# Nanobody variants against a putative bacterial sensory transduction regulator from Chthonomonas

Target sequence: MAVTLGQLTDIFKEANAAVFTDNEKMLLYPFVHQNQQMLVYITLAEDGEYVRFIIPCYLNLNAARNREALLMKLMEQNRTLKLLKFGVDPEDGEITVSIELPVEDSPLTAGQVHRCMYTLTHVAMNERERLLSLIQTGIYPDSRNEEFQTIVSNLLSGDEETEEGHEAETEETDLLEEADGDTTSEE

Starting nanobody, numbered sequentially rather than by an antibody scheme: QVQLQESGGGLVQPGSSLRLSCAASGFTFSNFFMHWVRQAPGKGPEWVSIIMWNGRFTNYATSVKGRFSISRDNPSKTLYLQMNSLRPEDSAVYYCARIDEFPYSPGGKTSSKDYRGQGTQVTVSS

Modelled complex:
Amino acid sequence: MAVTLGQLTDIFKEANAAVFTDNEKMLLYPFVHQNQQMLVYITLAEDGEYVRFIIPCYLNLNAARNREALLMKLMEQNRTLKLLKFGVDPEDGEITVSIELPVEDSPLTAGQVHRCMYTLTHVAMNERERLLSLIQTGIYPDSRNEEFQTIVSNLLSGDEETEEGHEAETEETDLLEEADGDTTSEE
Amino acid sequence: QVQLQESGGGLVQPGSSLRLSCAASGFTFSNFFMHWVRQAPGKGPEWVSIIMWNGRFTNYATSVKGRFSISRDNPSKTLYLQMNSLRPEDSAVYYCARIDEFPYSPGGKTSSKDYRGQGTQVTVSS
């Protein structure tokens, strides 16, 4: 069954999510990350048989010190993350993050929309710092953000992490897993 | 500190025009969508208009579409609302606003934090 922008709008209103429409073409969901807004475009294709969720202008390949390393990392993330994909426009180096969902003969559910929006916005937010580090320095922090931040903090401050000494490390904390792949099952 | 200061309101007759301005400071203005919201006495706030950080996307509440025009000047950090063909029901305090949605969170309230100024009064009456 085809989905309409009106149906999508109703789903977002029920969730108290502020979306905007460019008339009959798309919905927009701006969200804040680190004192800047990013934007999700939500569009329909094939007369409403596909729903597309896109963060445009997410990063740019032409800013990378090592283009091959960035491309390989994006391909690795595409292999390991559920549902979403990074794309690269070879003409201008635009990097996008997107989810495309076929609707076909099934009704689109609110749960599917929420899953796509949650996955897209949270993965994009969490990966941005790591991919920016790769772009700017050539280093992608492979460990959890906490471990990387601890190493940098120790180097700058002379390393006082061992003062706690207790097993206060929270190896099962969702923060560590969210940084790397609450959305990836095949790590 | 986010600071927003509206101006340009006044008492006008039906059919008149007014142009509201909003001076923004304390944040990188060109990184954010901006909004106009209005509130009539005894009523809840009503969203009026939105503009994208680069000005290329705008939208309006149905009640004002075709009569109001939002614009921005990023170098001067100023938001505008051109209001034409004013009606008595447009009488309200008008606020410019920055509305921060956070990453999507289904099934509950989407967190938001609103920044607005003290407002400017628009009164449309004979």
């Amino acid at each position: 069954m085809a989905v309409t922008l009106g149906q999508l709008t109703d789903i977002f209103k029920e969730a108290n999510a502020a979306v905007f429409t460019d008339n009959e073409k798309m919905l927009l969901y701006p969200f804040v990350h680190q004192n800047q807004q990013m934007l999700v475009y939500i569009t329909l294709a094939e007369d409403g048989e596909y729903v597309r969720f896109i963060i445009p202008c997410y990063l740019n390949l032409n800013a990378a010190r090592n283009r091959e390393a960035l491309l390989m990392k994006l391909m690795e993330q595409n292999r390991t993350l559920k549902l979403l994909k990074f794309g690269v426009d070879p003409e201008d180096g635009e990097i996008t993050v997107s989810i495309e969902l076929p609707v076909e003969d099934s009704p689109l559910t609110a749960g599917q929309v929420h899953r796509c929006m949650y996955t897209l916005t949270h993965v994009a937010m969490n990966e941005r710092e790591r991919l920016l580090s790769l772009i700017q320095t050539g280093i992608y922090p492979d460990s959890r953000n906490e471990e990387f931040q601890t190493i940098v903090s120790n180097l700058l401050s002379g390393d006082e992490e061992t003062e706690e000494g207790h097993e206060a490390e929270t190896e099962e904390t969702d923060l560590l897993e969210e940084a790397d792949g609450d959305t990836t099952s095949e790590e | 500190q986010v600071q927003l200061q509206e101006s340009g309101g006044g008492l006008v007759q039906p059919g008149s025009s007014l142009r509201l301005s909003c001076a923004a400071s304390g944040f990188t203005f060109s990184n954010f969508f901006m909004h106009w919201v209005r509130q009539a006495p005894g009523k809840g706030p009503e969203w009026v208009s939105i503009i994208m950080w680069n000005g290329r996307f705008t939208n309006y509440a149905t009640s004002v579409k075709g009569r109001f025009s939002i614009s921005r000047d990023n170098p001067s950090k100023t938001l505008y609302l051109q209001m034409n063909s004013l009606r008595p029901e447009d009488s309200a305090v008008y606020y410019c606003a920055r509305i921060d949605e956070f990453p999507y969170s289904p099934g509950g309230k989407t967190s938001s934090k609103d920044y607005r100024g003290q407002g400017t009064q628009v009164t449309v009456s004979s």

All structures and binding outcomes here come from computation, and none has been measured.

## 1. W53Q

The binder's Trp53, in CDR2, rests against target Gln37. Does W53Q leave affinity intact? Yes, predicted affinity holds, and the starting design remains the incumbent, the best so far. Gln53 hydrogen-bonds to the Gln37 backbone, which may offset the lost packing.

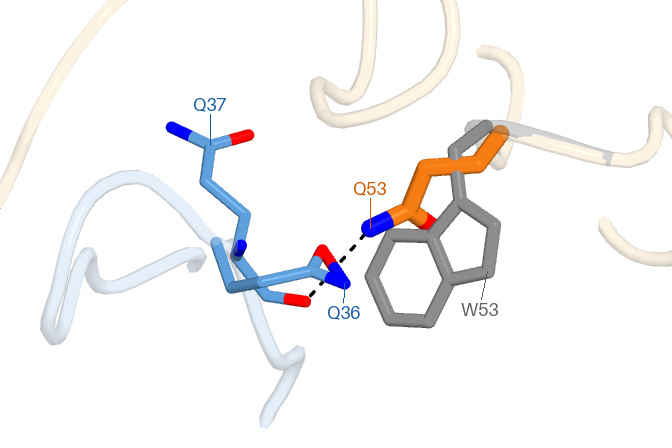
W53Q near target Gln36 and Gln37 (blue), with the old side chain (gray) overlaid on the new (orange). The close-ups each come from a single predicted structure, whose polar contacts are dashed; only those that persist from model to model count as bonds in the text.

## 2. R98H

Arg98, in the binder's CDR3, has no lasting contact with the target. Is the R98H mutant a poorer binder than the incumbent? Yes, it is predicted to be poorer, and is dropped. No reliable pose emerges, so contacts cannot explain the loss; perhaps arginine supports the loop's shape.

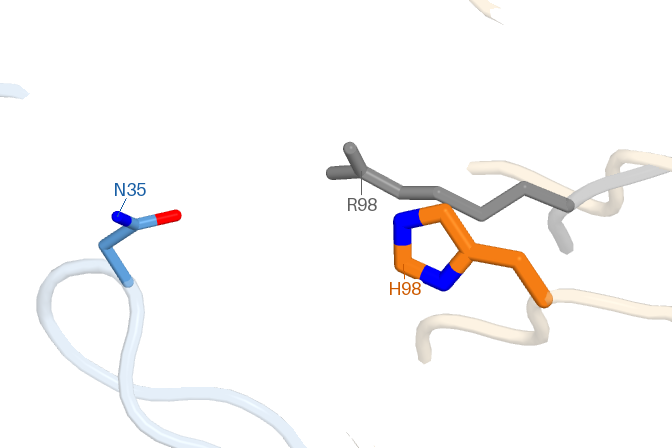
R98H, shown with target Asn35.

## 3. I50L

Ile50, in CDR2, does not consistently touch the target. Would the I50L mutant bind more weakly than the incumbent, or more strongly? Probably neither: the predictions are roughly equal, and isoleucine stays. Leu50 reaches target Phe20, apparently too small a gain to matter.

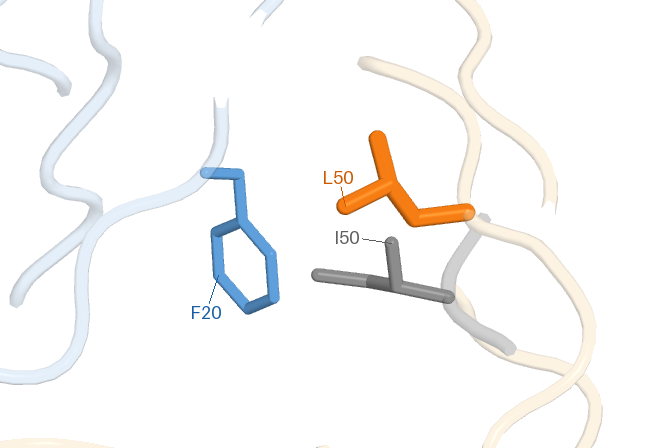
I50L, shown with target Phe20.

## 4. F33D

Phe33, in CDR1, lies against target Pro30, Gln37 and Leu39, and its backbone hydrogen-bonds to Gln37. Does F33D make the nanobody a weaker binder? No, it is predicted to be stronger, and becomes the incumbent.

Asp33 keeps only the Gln37 contacts. Binder Met52 now meets target Pro56, while binder Trp53 loses its packing against Gln37. Removing the bulky ring may let the neighbouring loops settle more favorably.

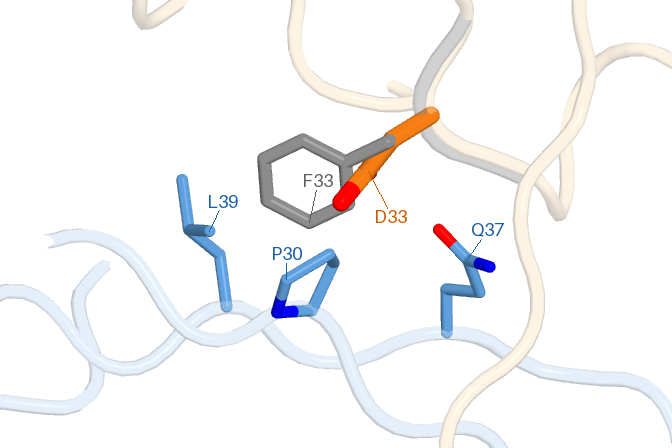
F33D, overlaid near target Pro30, Gln37 and Leu39.

## 5. S112Y

Ser112, in CDR3, makes no persistent target contact. Does S112Y weaken the interaction? No, the modelled interaction tightens, and the edit is carried forward.

Tyr112 and binder Glu101 both gain packing against target Ala18, although binder Thr110 loses its hydrogen bond to the backbone of target Asn16. The ring probably covers a surface that serine is too short to reach.

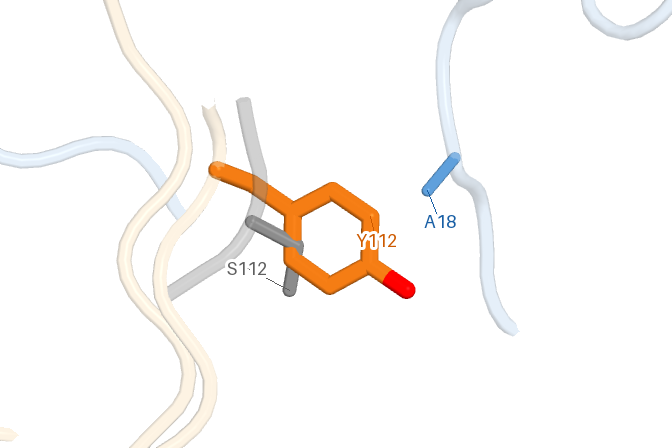
S112Y, shown with target Ala18.

## 6. N31Q

Asn31, in CDR1, hydrogen-bonds to the backbone of target Asn35, leans on Gln36, and bonds through its own backbone to Gln36 and Gln37. Does N31Q leave affinity intact? No, computed affinity drops, so asparagine stays.

Gln31 bonds to the Asn35 side chain instead, keeping the other contacts as the pose shifts. The extra methylene probably carries the amide past its backbone partner.

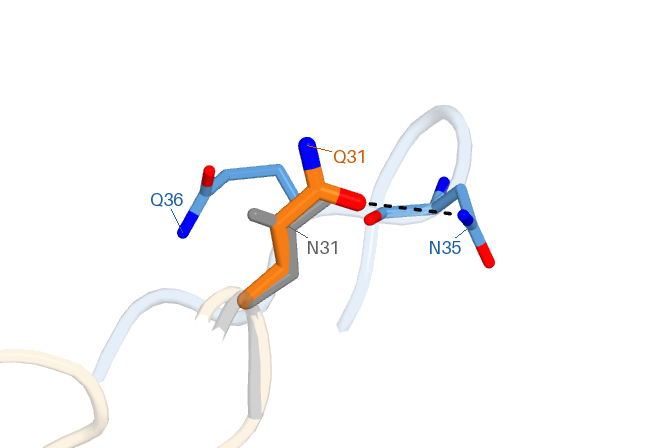
N31Q, overlaid near target Asn35 and Gln36.

## 7. G107D

Gly107, in CDR3, shares a backbone-to-backbone hydrogen bond with target Ala15. Is the G107D mutant a poorer binder than the incumbent? No, it is predicted to be equivalent, and the incumbent stands. That bond disappears, as does the contact between binder Tyr104 and target Ala17, suggesting that neither is essential.

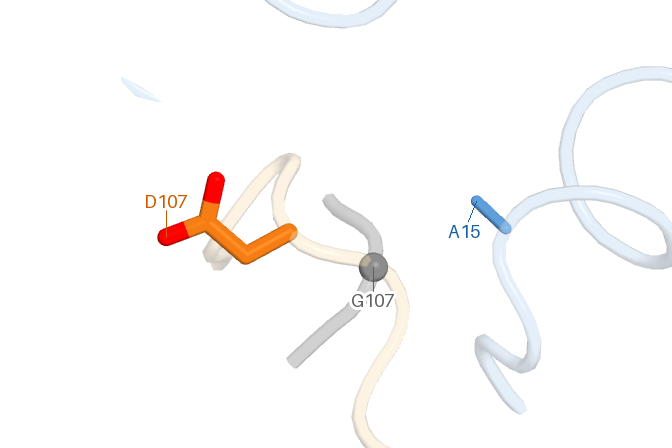
G107D, shown with target Ala15.

## 8. Y104A

Tyr104, in CDR3, nestles among target Phe12, Ala17, Tyr29, His114, Met117, Tyr118 and Thr121. It hydrogen-bonds to His114 and, through its backbone, to Thr121. Would the Y104A mutant bind more weakly or more strongly? More strongly, the prediction says, and it becomes the incumbent.

Ala104 only grazes target Tyr118 and His122, and the pose shifts. Binder Glu101, Phe102 and Pro103 gain packing against target Ala17, Val32 and Thr121 respectively, while the loop gives up other contacts with Tyr29, His122 and His114. The contacts alone do not explain the gain; the ring may have held CDR3 in a less favorable position.

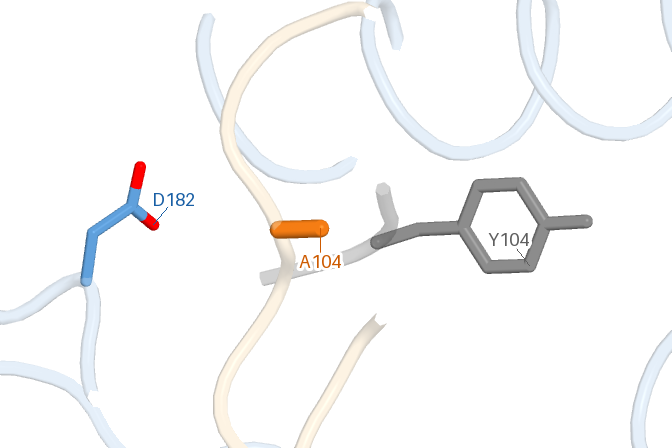
Y104A in overlay, shown with target Asp182.

## 9. F32I

Phe32, in CDR1, presses against target Val32, Asn35 and Gln37. Does F32I make the nanobody a weaker binder? Yes, far weaker by prediction, and the edit is discarded. The mutant cannot be placed on the target with confidence. Isoleucine is also hydrophobic, so the ring's flat shape and reach probably matter.

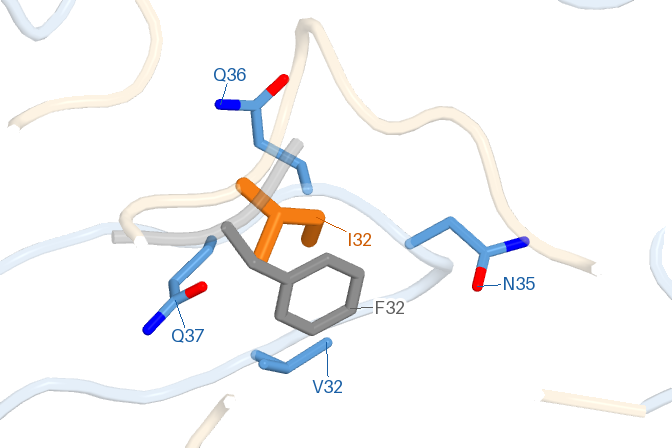
F32I, shown with target Val32, Asn35, Gln36 and Gln37.

## 10. Y112M

In the incumbent, CDR3's Tyr112 lies across target Asn16, Ala17 and Ala18. Does Y112M weaken the interaction? Yes, the modelled interaction weakens greatly, and tyrosine stays. Met112 holds only Ala18, suggesting that a slim, flexible chain cannot cover this loop as a ring does.

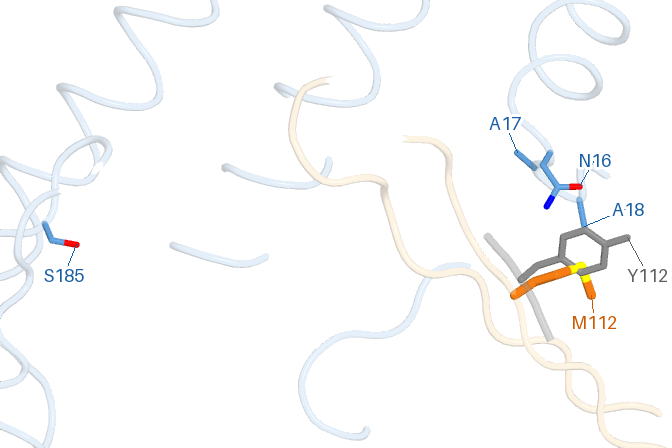
Y112M, shown with target Asn16, Ala17 and Ala18.

## 11. Y112N

Y112N replaces the same ring, over target Asn16 to Ala18, with a short amide. Does it leave affinity intact? No, predicted affinity falls steeply, and tyrosine again stays.

Asn112 finds no stable partner, and the pose shifts. Binder Lys109 reaches target Asn16, but CDR2 loses contacts with target Leu28, Tyr41 and Cys57. Since serine, methionine and asparagine all fall short, the position seems to need a broad aromatic face.

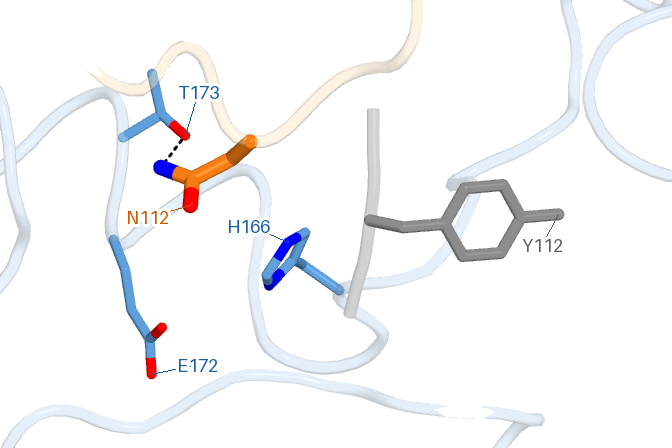
Y112N in overlay, shown with target His166, Glu172 and Thr173.

## 12. E101N

Glu101, in CDR3, touches target Ala17, Ala18, Tyr29, Pro30 and Phe31. Its side chain hydrogen-bonds to the Ala18 backbone, and its backbone pairs with those of Pro30 and Val32. Is the E101N mutant a poorer binder than the incumbent? No, it is predicted to be better, and takes over.

Asn101 keeps the backbone pairing, and its side chain bonds to the backbones of both Ala18 and Pro30. An amide can donate as well as accept hydrogen bonds, which probably suits this site better than a carboxylate. The pose also shifts: some packing is lost, but binder Asn59 and Phe102 gain hydrogen bonds to target Asp22 and Tyr29, and binder Ala104 meets target Met117.

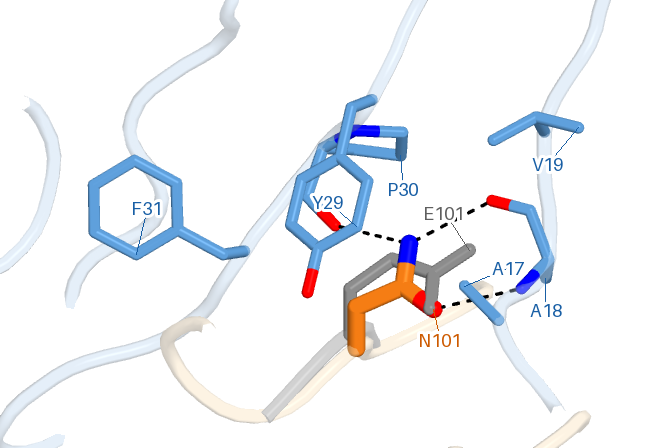
E101N, shown with target Ala17, Ala18, Tyr29, Pro30 and Phe31.

## 13. D33E

Asp33, in CDR1, rests on target Gln37 and bonds to it through the binder backbone. Would the D33E mutant bind more weakly or more strongly? Probably neither; computed binding is about equal, and aspartate stays. Glu33 makes the same contacts, so the position seems to accept either acid.

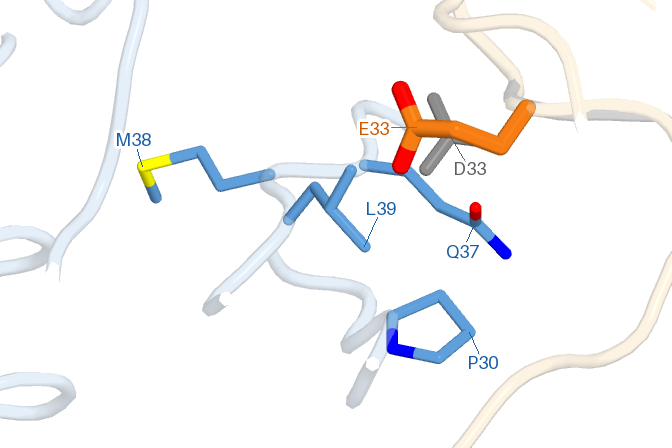
D33E, shown with target Pro30, Gln37, Met38 and Leu39.

## 14. K113N

Lys113, in CDR3, has no regular partner on the target. Does K113N make the nanobody a weaker binder? No, predicted binding is unchanged, and the edit is not kept. Asn113 is likewise unengaged, which probably explains the tie.

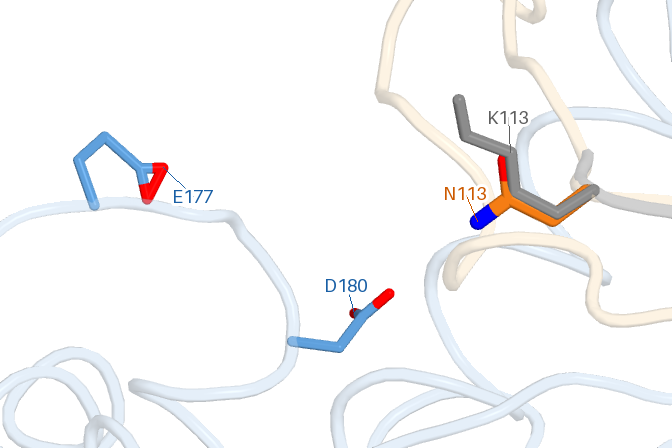
K113N, shown with target Glu177 and Asp180.

## 15. S105F

Ser105, in CDR3, just brushes target His114 and Tyr118. Does S105F weaken the interaction? No, the modelled interaction is essentially unaffected, and serine stays.

Phe105 settles against His114, Met117 and Tyr118 on the target helix. However, the pose shifts, binder Lys65 loses its salt bridges to target Asp22 and Glu24, and binder Phe102 loses its bond to target Tyr29. Gains and losses plausibly cancel.

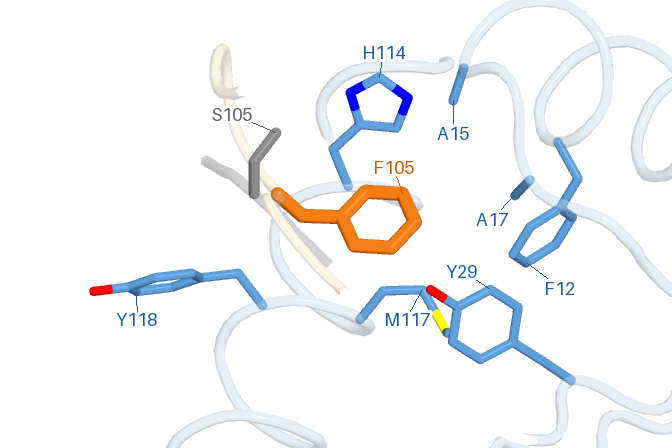
S105F, shown with target residues including His114, Met117 and Tyr118.

## 16. T28R

Thr28, in CDR1, makes only glancing contact with target Asn35. Does T28R leave affinity intact? Yes, expected affinity is intact, and the incumbent stands. Arg28 also only skims Asn35, so its charge apparently finds no useful partner.

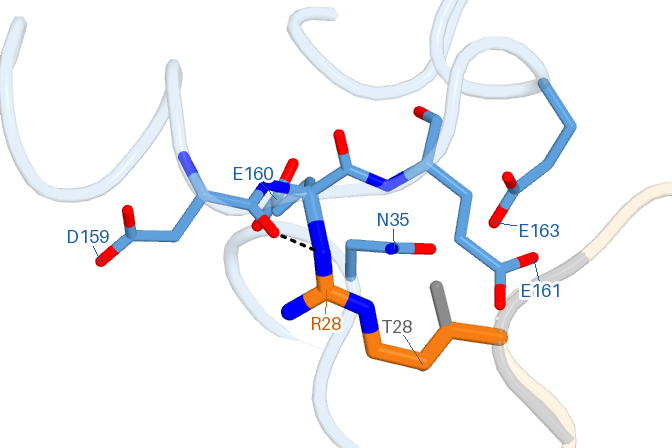
T28R in overlay, shown with target Asn35, Asp159, Glu160, Glu161 and Glu163.

## 17. F102Y

Phe102, in CDR3, sits against target Leu176, and its backbone hydrogen-bonds to target Tyr29. Is the F102Y mutant a poorer binder than the incumbent? No, it is computed to be equivalent, and is not adopted. Tyr102 keeps the bond but packs against target Val32, Thr170 and Glu171, apparently an even trade.

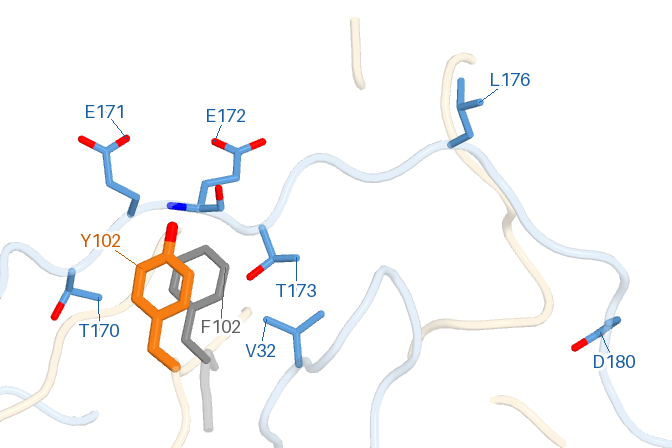
F102Y, shown with target residues including Val32, Thr170, Glu171 and Leu176.

## 18. G26N

Gly26, in CDR1, has no sustained target contact. Would the G26N mutant bind more weakly or more strongly? Probably neither; the predictions roughly match, and glycine stays. Asn26 gains no contact, so the position likely lies outside the interface.

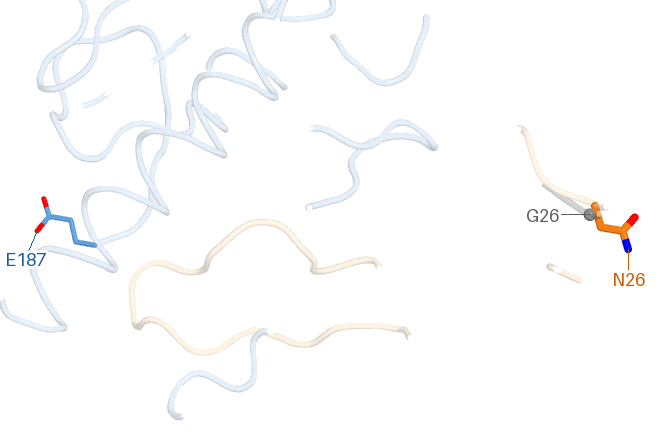
G26N, shown with target Glu187.

## What this target wants from a binder

The best design overall is F33D+E101N+Y104A+S112Y, predicted to bind far better than the start, with a confidently modelled interface.

Its sequence: QVQLQESGGGLVQPGSSLRLSCAASGFTFSNFDMHWVRQAPGKGPEWVSIIMWNGRFTNYATSVKGRFSISRDNPSKTLYLQMNSLRPEDSAVYYCARIDNFPASPGGKTSYKDYRGQGTQVTVSS

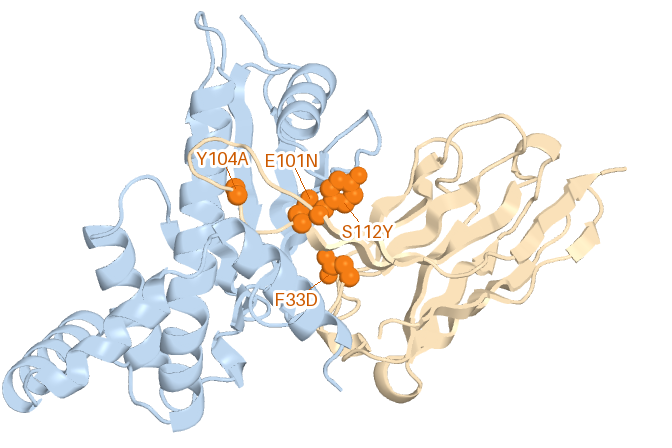
The final complex, with the target pale blue, the binder pale orange and the changed side chains as orange spheres.

The predictions favor a binder that follows the target's backbone closely. In CDR1, that means asparagine at 31 and phenylalanine at 32 against target Asn35 to Gln37, with aspartate or glutamate at 33. In CDR3, it means asparagine at 101 to bridge target Ala18 and Pro30, alanine at 104 beside the helix, and tyrosine at 112 across target Asn16 to Ala18. Binder Trp47, Met52 and Phe57 add hydrophobic packing, and Arg56 and Lys65 add salt bridges, though no mutant tests them.

The predictions disfavor lengthening residue 31, removing the rings at 32 or 112, and replacing Arg98 with histidine. They also warn against assuming that more packing is better: the original rings at 33 and 104 lose to smaller side chains, and a new ring at 105 brings no net gain.